Student: What surface does the binder cover? The target is a DUF6624 domain-containing protein from Streptomyces, possibly just one domain of it: MSAVDADNVAWLQKVIEHLGWPGHTCVGMEAARAAWLIAQHADEHREFQERALVLLRAAVEAGEAESWQLAYLTDRCLIRWQESQLYGTQYRGAPLPIAEVEGLDERRAAVGLEPHAEYDARMRAL

The starting design is a 63-residue minibinder: ETKRGEMRNPKGISARYRLVKEGDTWRLYEDFYDASGKKVDEYTAVVKDDSLSLFFYNAAQLQ

Backbone model:
Amino acid sequence: MSAVDADNVAWLQKVIEHLGWPGHTCVGMEAARAAWLIAQHADEHREFQERALVLLRAAVEAGEAESWQLAYLTDRCLIRWQESQLYGTQYRGAPLPIAEVEGLDERRAAVGLEPHAEYDARMRAL
Amino acid sequence: ETKRGEMRNPKGISARYRLVKEGDTWRLYEDFYDASGKKVDEYTAVVKDDSLSLFFYNAAQLQ
Repeated sequence: MSAVDADNVAWLQKVIEHLGWPGHTCVGMEAARAAWLIAQHADEHREFQERALVLLRAAVEAGEAESWQLAYLTDRCLIRWQESQLYGTQYRGAPLPIAEVEGLDERRAAVGLEPHAEYDARMRAL
Repeated sequence: ETKRGEMRNPKGISARYRLVKEGDTWRLYEDFYDASGKKVDEYTAVVKDDSLSLFFYNAAQLQ
């Protein structure tokens, strides 16, 4: 797992170095999703993952990536930075701690995510 | 079996790639070009069948 992740990260870094974030126009939505997944799981590459967060945010603002992808990566970094998340996307058996719980579903809706209770029900059924 | 293609960003920077099947894995050859068409870098790697980088290339919308 970690070795496979390292190879994917090295490859994606080379792509980003020359082409920038691989957005929808350049590579299509499904390929862009693969690039996001590599960044999402790159916990062993903190500087890269945090750089990817900045690049993905810019890509979303340009219409080249999806807001829900940014929400997931934001949560991934927040868990590391402050041990809490904003969108409730990260799980370890159960949701990891969620900050500002009262606004959770409004934040989720703003990025195109279903209500958290529905997501949690699917995660519990796994 | 060989797959090939090109990725180009809005600034005209491009990459041309070739994936050559070698048994149960693929070998990636990828060349990078600046906006004038000059080759400025390259990347070569072994890519496993279940890797996200292989899925990326299989899913890529070229051009």

Tutor: A mostly helical patch, with nonpolar Trp11, Leu19, Val27, Ala31, Ala34, Leu37 and Ile38 alongside polar Asp7, Asn8, Lys14 and His18. The binder covers it with its sheet and helix. All structures and binding changes here come from computation, not the lab.

Student: Each mutant builds on the best design so far, the incumbent. Does predicted binding drop after swapping the binder's tyrosine 17 to tryptophan?

Tutor: No, it rises, and this mutant becomes the incumbent. Neither ring, on strand 2, steadily touches the target, so the effect seems indirect. The binder's Gln63 gains contact with target Val27 and Gly28, while its Gln61 loses a backbone hydrogen bond to Val27.

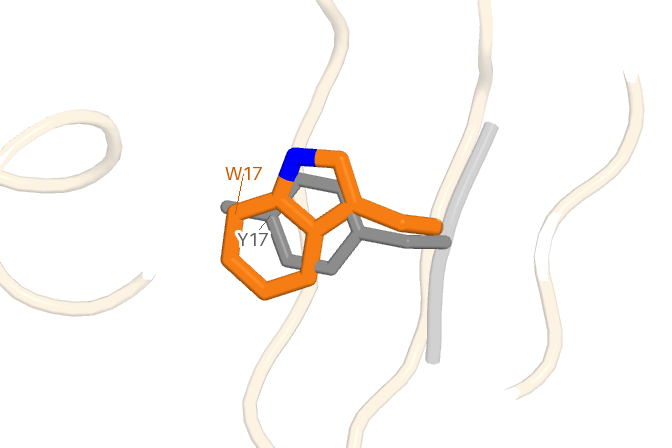
Tyrosine 17 to tryptophan, with the old side chain gray and the new orange; target residues, blue in these close-ups, are too distant to appear. Only one of the repeated predictions is pictured each time, with dashes for its possible hydrogen bonds; the text follows the consensus of the predictions, so the two can differ.

Student: Is phenylalanine 32 to methionine, with phenylalanine 55 to leucine, better, worse or the same?

Tutor: Far worse, by prediction. Met32 on strand 3 still meets target Lys14 and His18, and Leu55 on the helix still meets Ala34, but the binder shifts and its Leu52 leaves target Leu37. Flat rings may brace the interface better, though neither swap is isolated.

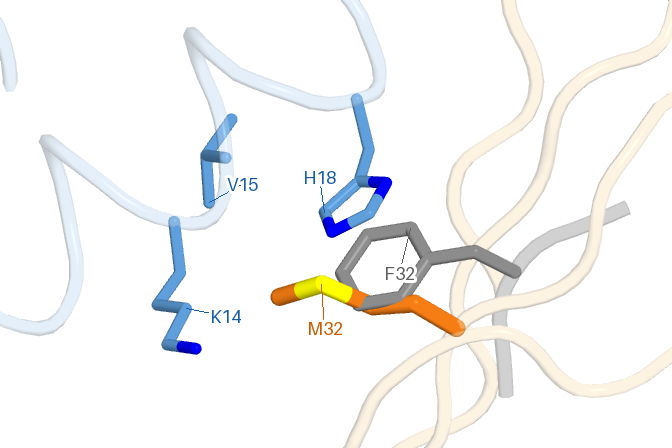
Phenylalanine 32 to methionine, beside target Lys14, Val15 and His18.

Student: What happens with arginine 8 to asparagine and tyrosine 43 to histidine?

Tutor: Predicted binding deteriorates sharply, with no reliable placement of the binder. Arg8 only grazed target Cys26, whereas Tyr43 on strand 4 lay against target Trp11 and Lys14. That makes the smaller, more polar histidine the likelier culprit.

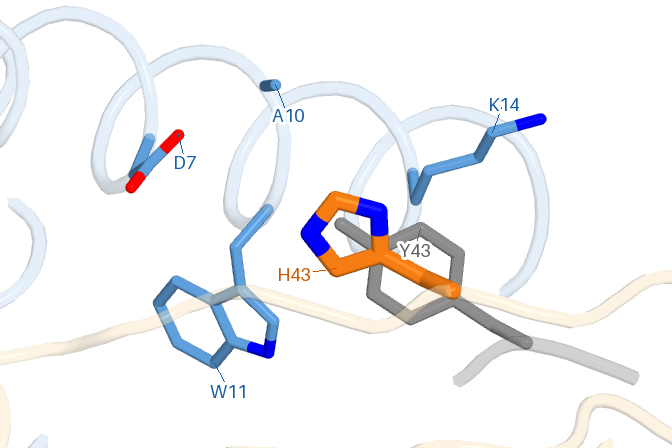
Tyrosine 43 to histidine, near target Asp7, Ala10, Trp11 and Lys14.

Student: Does binding fall after isoleucine 13 to valine and glutamate 42 to arginine?

Tutor: Yes, it is predicted to fall. Val13 on strand 2 keeps target Leu19 and adds His18, while position 42 skims Lys14 either way. But the binder moves, and its Leu52 loses target Leu37 and Ile38, which may outweigh the gains.

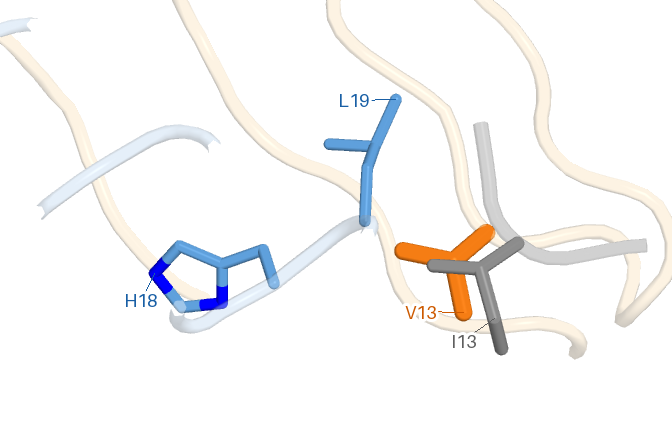
Isoleucine 13 to valine, beside target His18 and Leu19.

Student: How does isoleucine 13 to lysine, with alanine 60 to leucine, compare with the incumbent?

Tutor: Its modelled binding is better, so both swaps stay. Ala60 on the helix hardly reached target Val27 and Ala31, and Leu60 rests on both, plausibly filling a nonpolar gap. Lys13 has less contact with target Leu19 than isoleucine did, while the binder's Met7 gains target Val15. Leucine looks the likelier contributor, but the swaps come together.

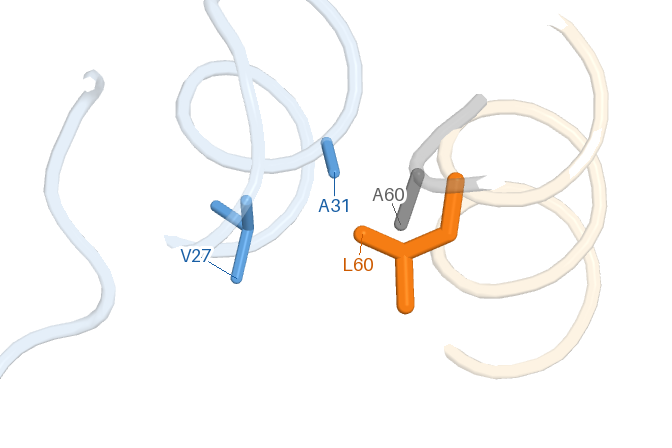
Alanine 60 to leucine, beside target Val27 and Ala31.

Student: What comes of lysine 48 to arginine and serine 53 to proline?

Tutor: Binding is expected to improve, making this the new incumbent. Loop residue Lys48 had no steady partner, but Arg48 forms a salt bridge with target Asp7. Pro53 gives up serine's hydrogen bonds to target Asn8 and nestles against Asn8, Trp11 and Ile38. Proline often suits a helix's first turn, where it sits here. Either swap could be helping.

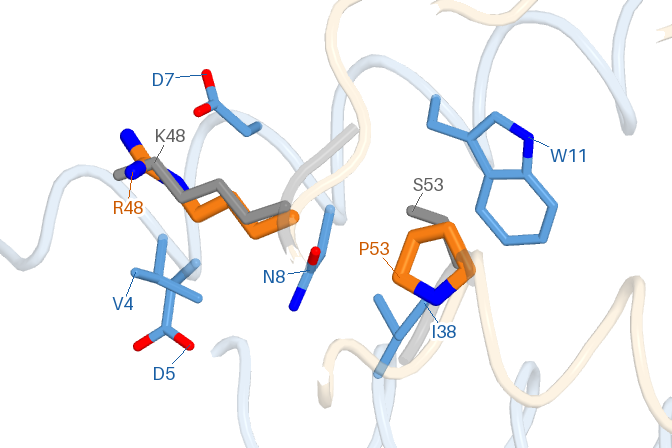
Serine 53 to proline and lysine 48 to arginine, near target Asp7, Asn8, Trp11 and Ile38.

Student: Does binding go down after serine 14 to arginine and tyrosine 43 to leucine?

Tutor: Yes, steeply, in the prediction. Position 14 only brushes target Leu19 before and after. Leu43 keeps target Trp11 but loses Lys14, and the binder shifts. Tyrosine's broad ring may be needed to span both, which would also fit the histidine result.

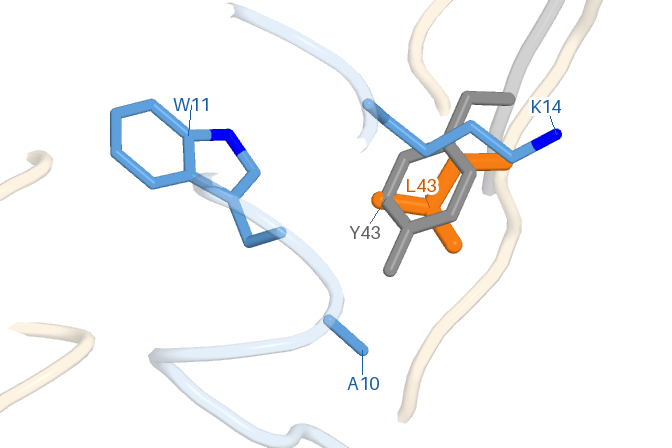
Tyrosine 43 to leucine, near target Ala10, Trp11 and Lys14.

Student: Is leucine 52 to methionine, with proline 53 to valine, better or worse?

Tutor: Far worse as computed, and the binder's position becomes uncertain. Leu52 covered target Ala34, Leu37 and Ile38, next to Pro53 on Trp11. Both replacements are nonpolar, so shape or backbone preference probably matters too.

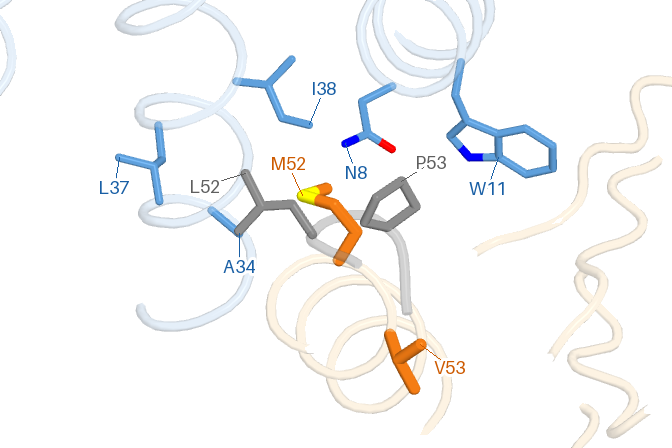
Leucine 52 to methionine and proline 53 to valine, near target Asn8, Trp11, Ala34, Leu37 and Ile38.

Student: What happens with phenylalanine 32 to serine and leucine 52 to valine?

Tutor: Expected binding drops greatly, and no trustworthy complex emerges. Serine removes the ring lying over target Lys14, Val15 and His18, and valine shortens the reach toward Leu37 and Ile38. Either loss of bulk could be responsible.

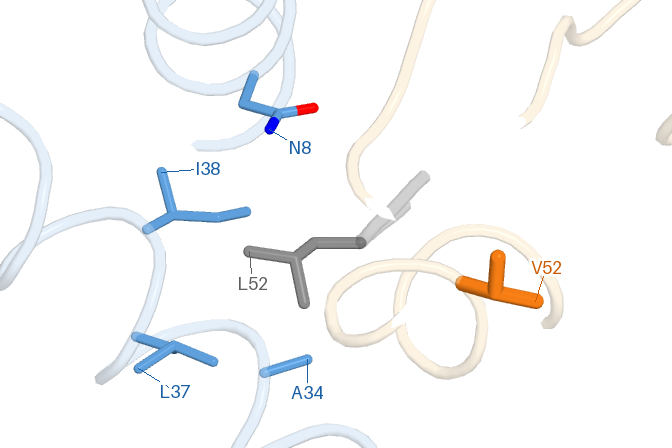
Leucine 52 to valine, near target Asn8, Ala34, Leu37 and Ile38.

Student: Does binding weaken after phenylalanine 32 to leucine and phenylalanine 56 to valine?

Tutor: Yes, the prediction is much weaker, again without a dependable placement. The helix's Phe56 sat among target Trp11, Pro22, Val27, Ala31 and Ala34. Valine probably cannot fill that hollow, though the ring at 32 is also gone.

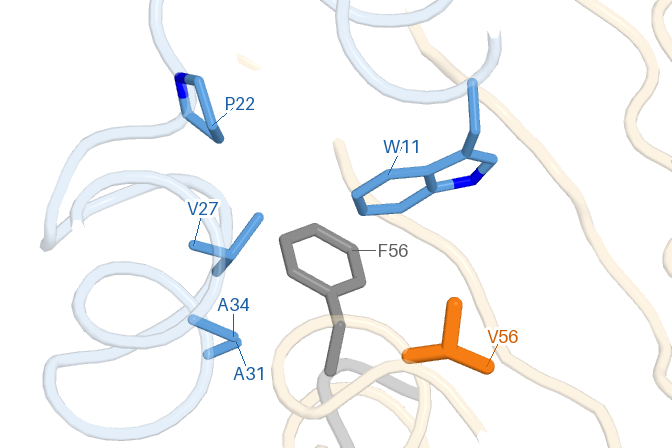
Phenylalanine 56 to valine, laid onto the incumbent's pose, among target Trp11, Pro22, Val27, Ala31 and Ala34.

Student: How does alanine 15 to phenylalanine compare?

Tutor: It is predicted to be far worse. Ala15 on strand 2 scarcely reached target Leu19, and Phe15 presses against it. However, the binder's Asn9 and Pro10 lose target Cys26 and Thr25, respectively. The added bulk may lever that edge away.

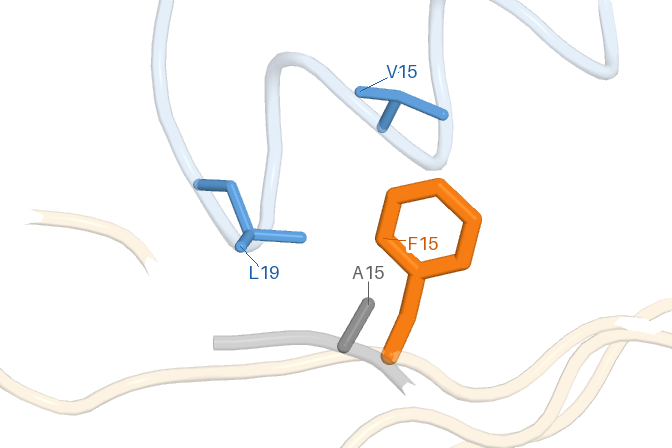
Alanine 15 to phenylalanine, beside target Val15 and Leu19.

Student: What follows from phenylalanine 32 to proline and arginine 48 back to lysine?

Tutor: Computed binding deteriorates badly, leaving the arrangement unresolved. Arginine's salt bridge to target Asp7 is gone, but earlier designs docked with Lys48. Proline is more suspect, since it removes the ring over target Lys14 and His18 and tends to disrupt strands.

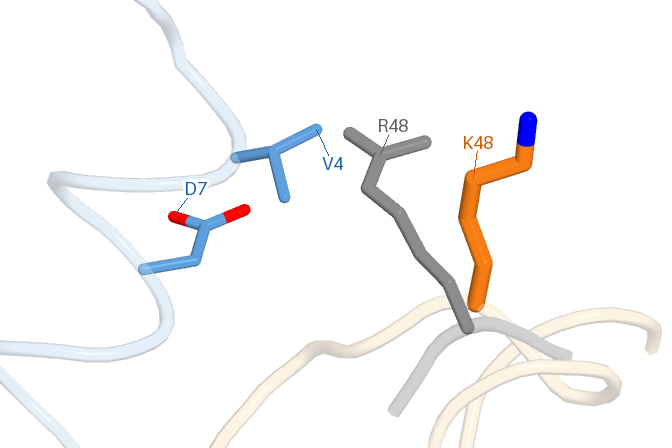
Arginine 48 to lysine, laid onto the incumbent's pose, near target Val4 and Asp7.

Student: Does binding decline after lysine 13 to phenylalanine?

Tutor: No, predicted binding stays about level, and Lys13 remains. Both side chains only graze target His18 and Leu19. This suggests that lysine's charge matters little, and points further toward Leu60 for the earlier gain.

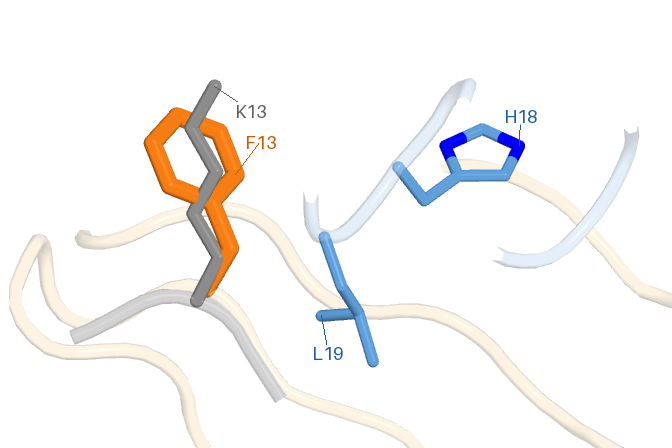
Lysine 13 to phenylalanine, beside target His18 and Leu19.

Student: Is leucine 52 to asparagine better, worse or the same?

Tutor: Worse, as modelled. Asn52 still touches target Ala34, Leu37 and Ile38, but a polar amide against these nonpolar side chains probably sheds water without finding hydrogen bonds in return.

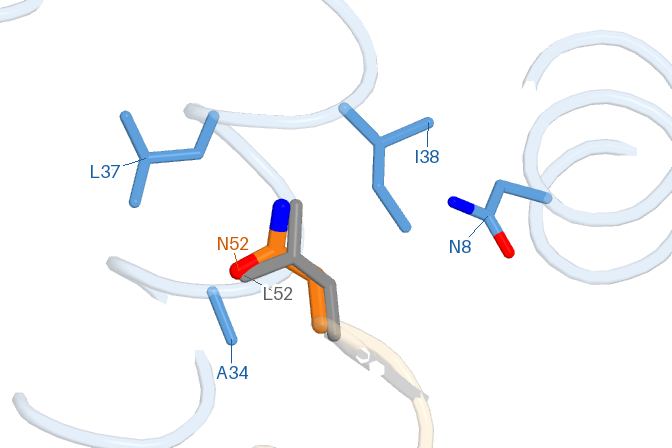
Leucine 52 to asparagine, near target Asn8, Ala34, Leu37 and Ile38.

Student: What happens with alanine 15 to leucine and proline 53 to lysine?

Tutor: Predicted binding falls a long way. Lys53 forms a salt bridge with target Asp7 and a hydrogen bond with Asn8, but loses Ile38. Leu15 leans on target Leu19, and the contacts with target Thr25 and Cys26 vanish, as with Phe15. Crowding may again contribute.

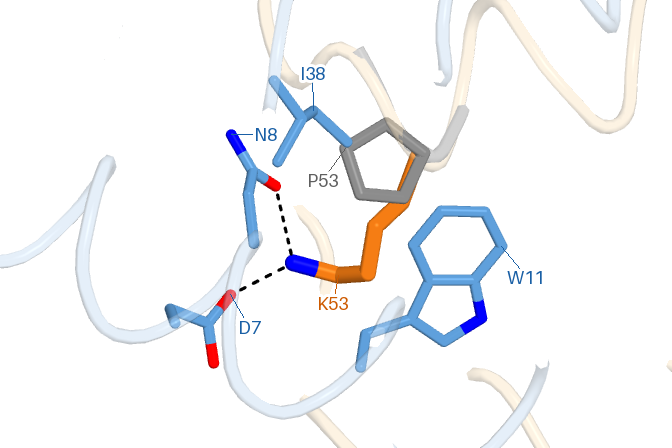
Proline 53 to lysine, near target Asp7, Asn8, Trp11 and Ile38.

Student: Does binding go down after methionine 7 to threonine and arginine 48 to valine?

Tutor: Yes, it is expected to. Met7 on strand 1 spanned target Val15, Leu19 and Val27, while the shorter threonine reaches only Leu19. Val48 cannot pair with target Asp7. Both losses could count.

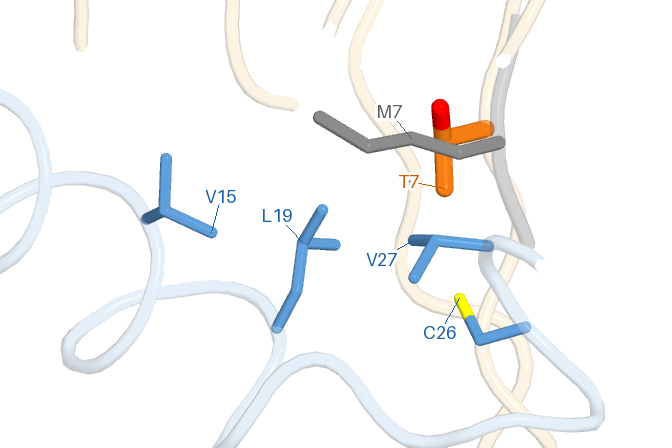
Methionine 7 to threonine, near target Val15, Leu19, Cys26 and Val27.

Student: How does arginine 8 to lysine compare with the incumbent?

Tutor: About the same in the prediction, so Arg8 stays. Arginine skims target Thr25 and Cys26, and lysine just Cys26. The swap keeps the charge and seemingly costs little at this edge.

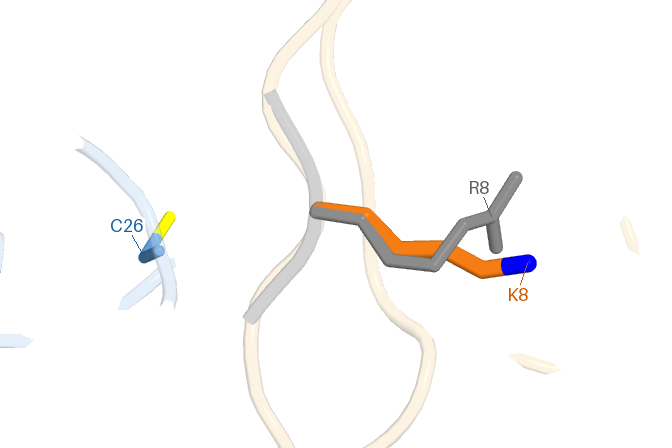
Arginine 8 to lysine, beside target Cys26.

Student: Which design is best overall?

Tutor: The one carrying Lys13, Trp17, Arg48, Pro53 and Leu60. It is predicted to bind far better than the start, with a confidently modelled interface: ETKRGEMRNPKGKSARWRLVKEGDTWRLYEDFYDASGKKVDEYTAVVRDDSLPLFFYNALQLQ

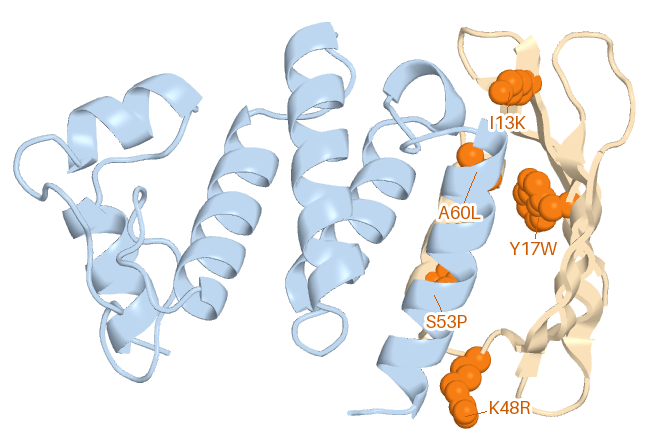
The final complex, with the target pale blue, the binder pale orange and side chains that differ from the start as orange spheres.

Student: So what does this target want from a binder?

Tutor: The predictions favor a snug nonpolar helix face: Leu52 against target Leu37 and Ile38, Pro53 beside Trp11, Phe56 in the central hollow, and Leu60 over Val27 and Ala31. From the sheet, they favor aromatic rings at 32 and 43 around target Lys14, and a long nonpolar side chain at 7. Arg48 suits target Asp7, and Trp17 seems to help indirectly. Much of this rests on paired swaps, so individual credit is uncertain.

Positions 8 and 13 tolerate some change. The predictions argue against bulk at 15, a polar side chain at 52, and replacing the interface rings with smaller groups. They also discourage gaining a contact at the price of the surrounding fit.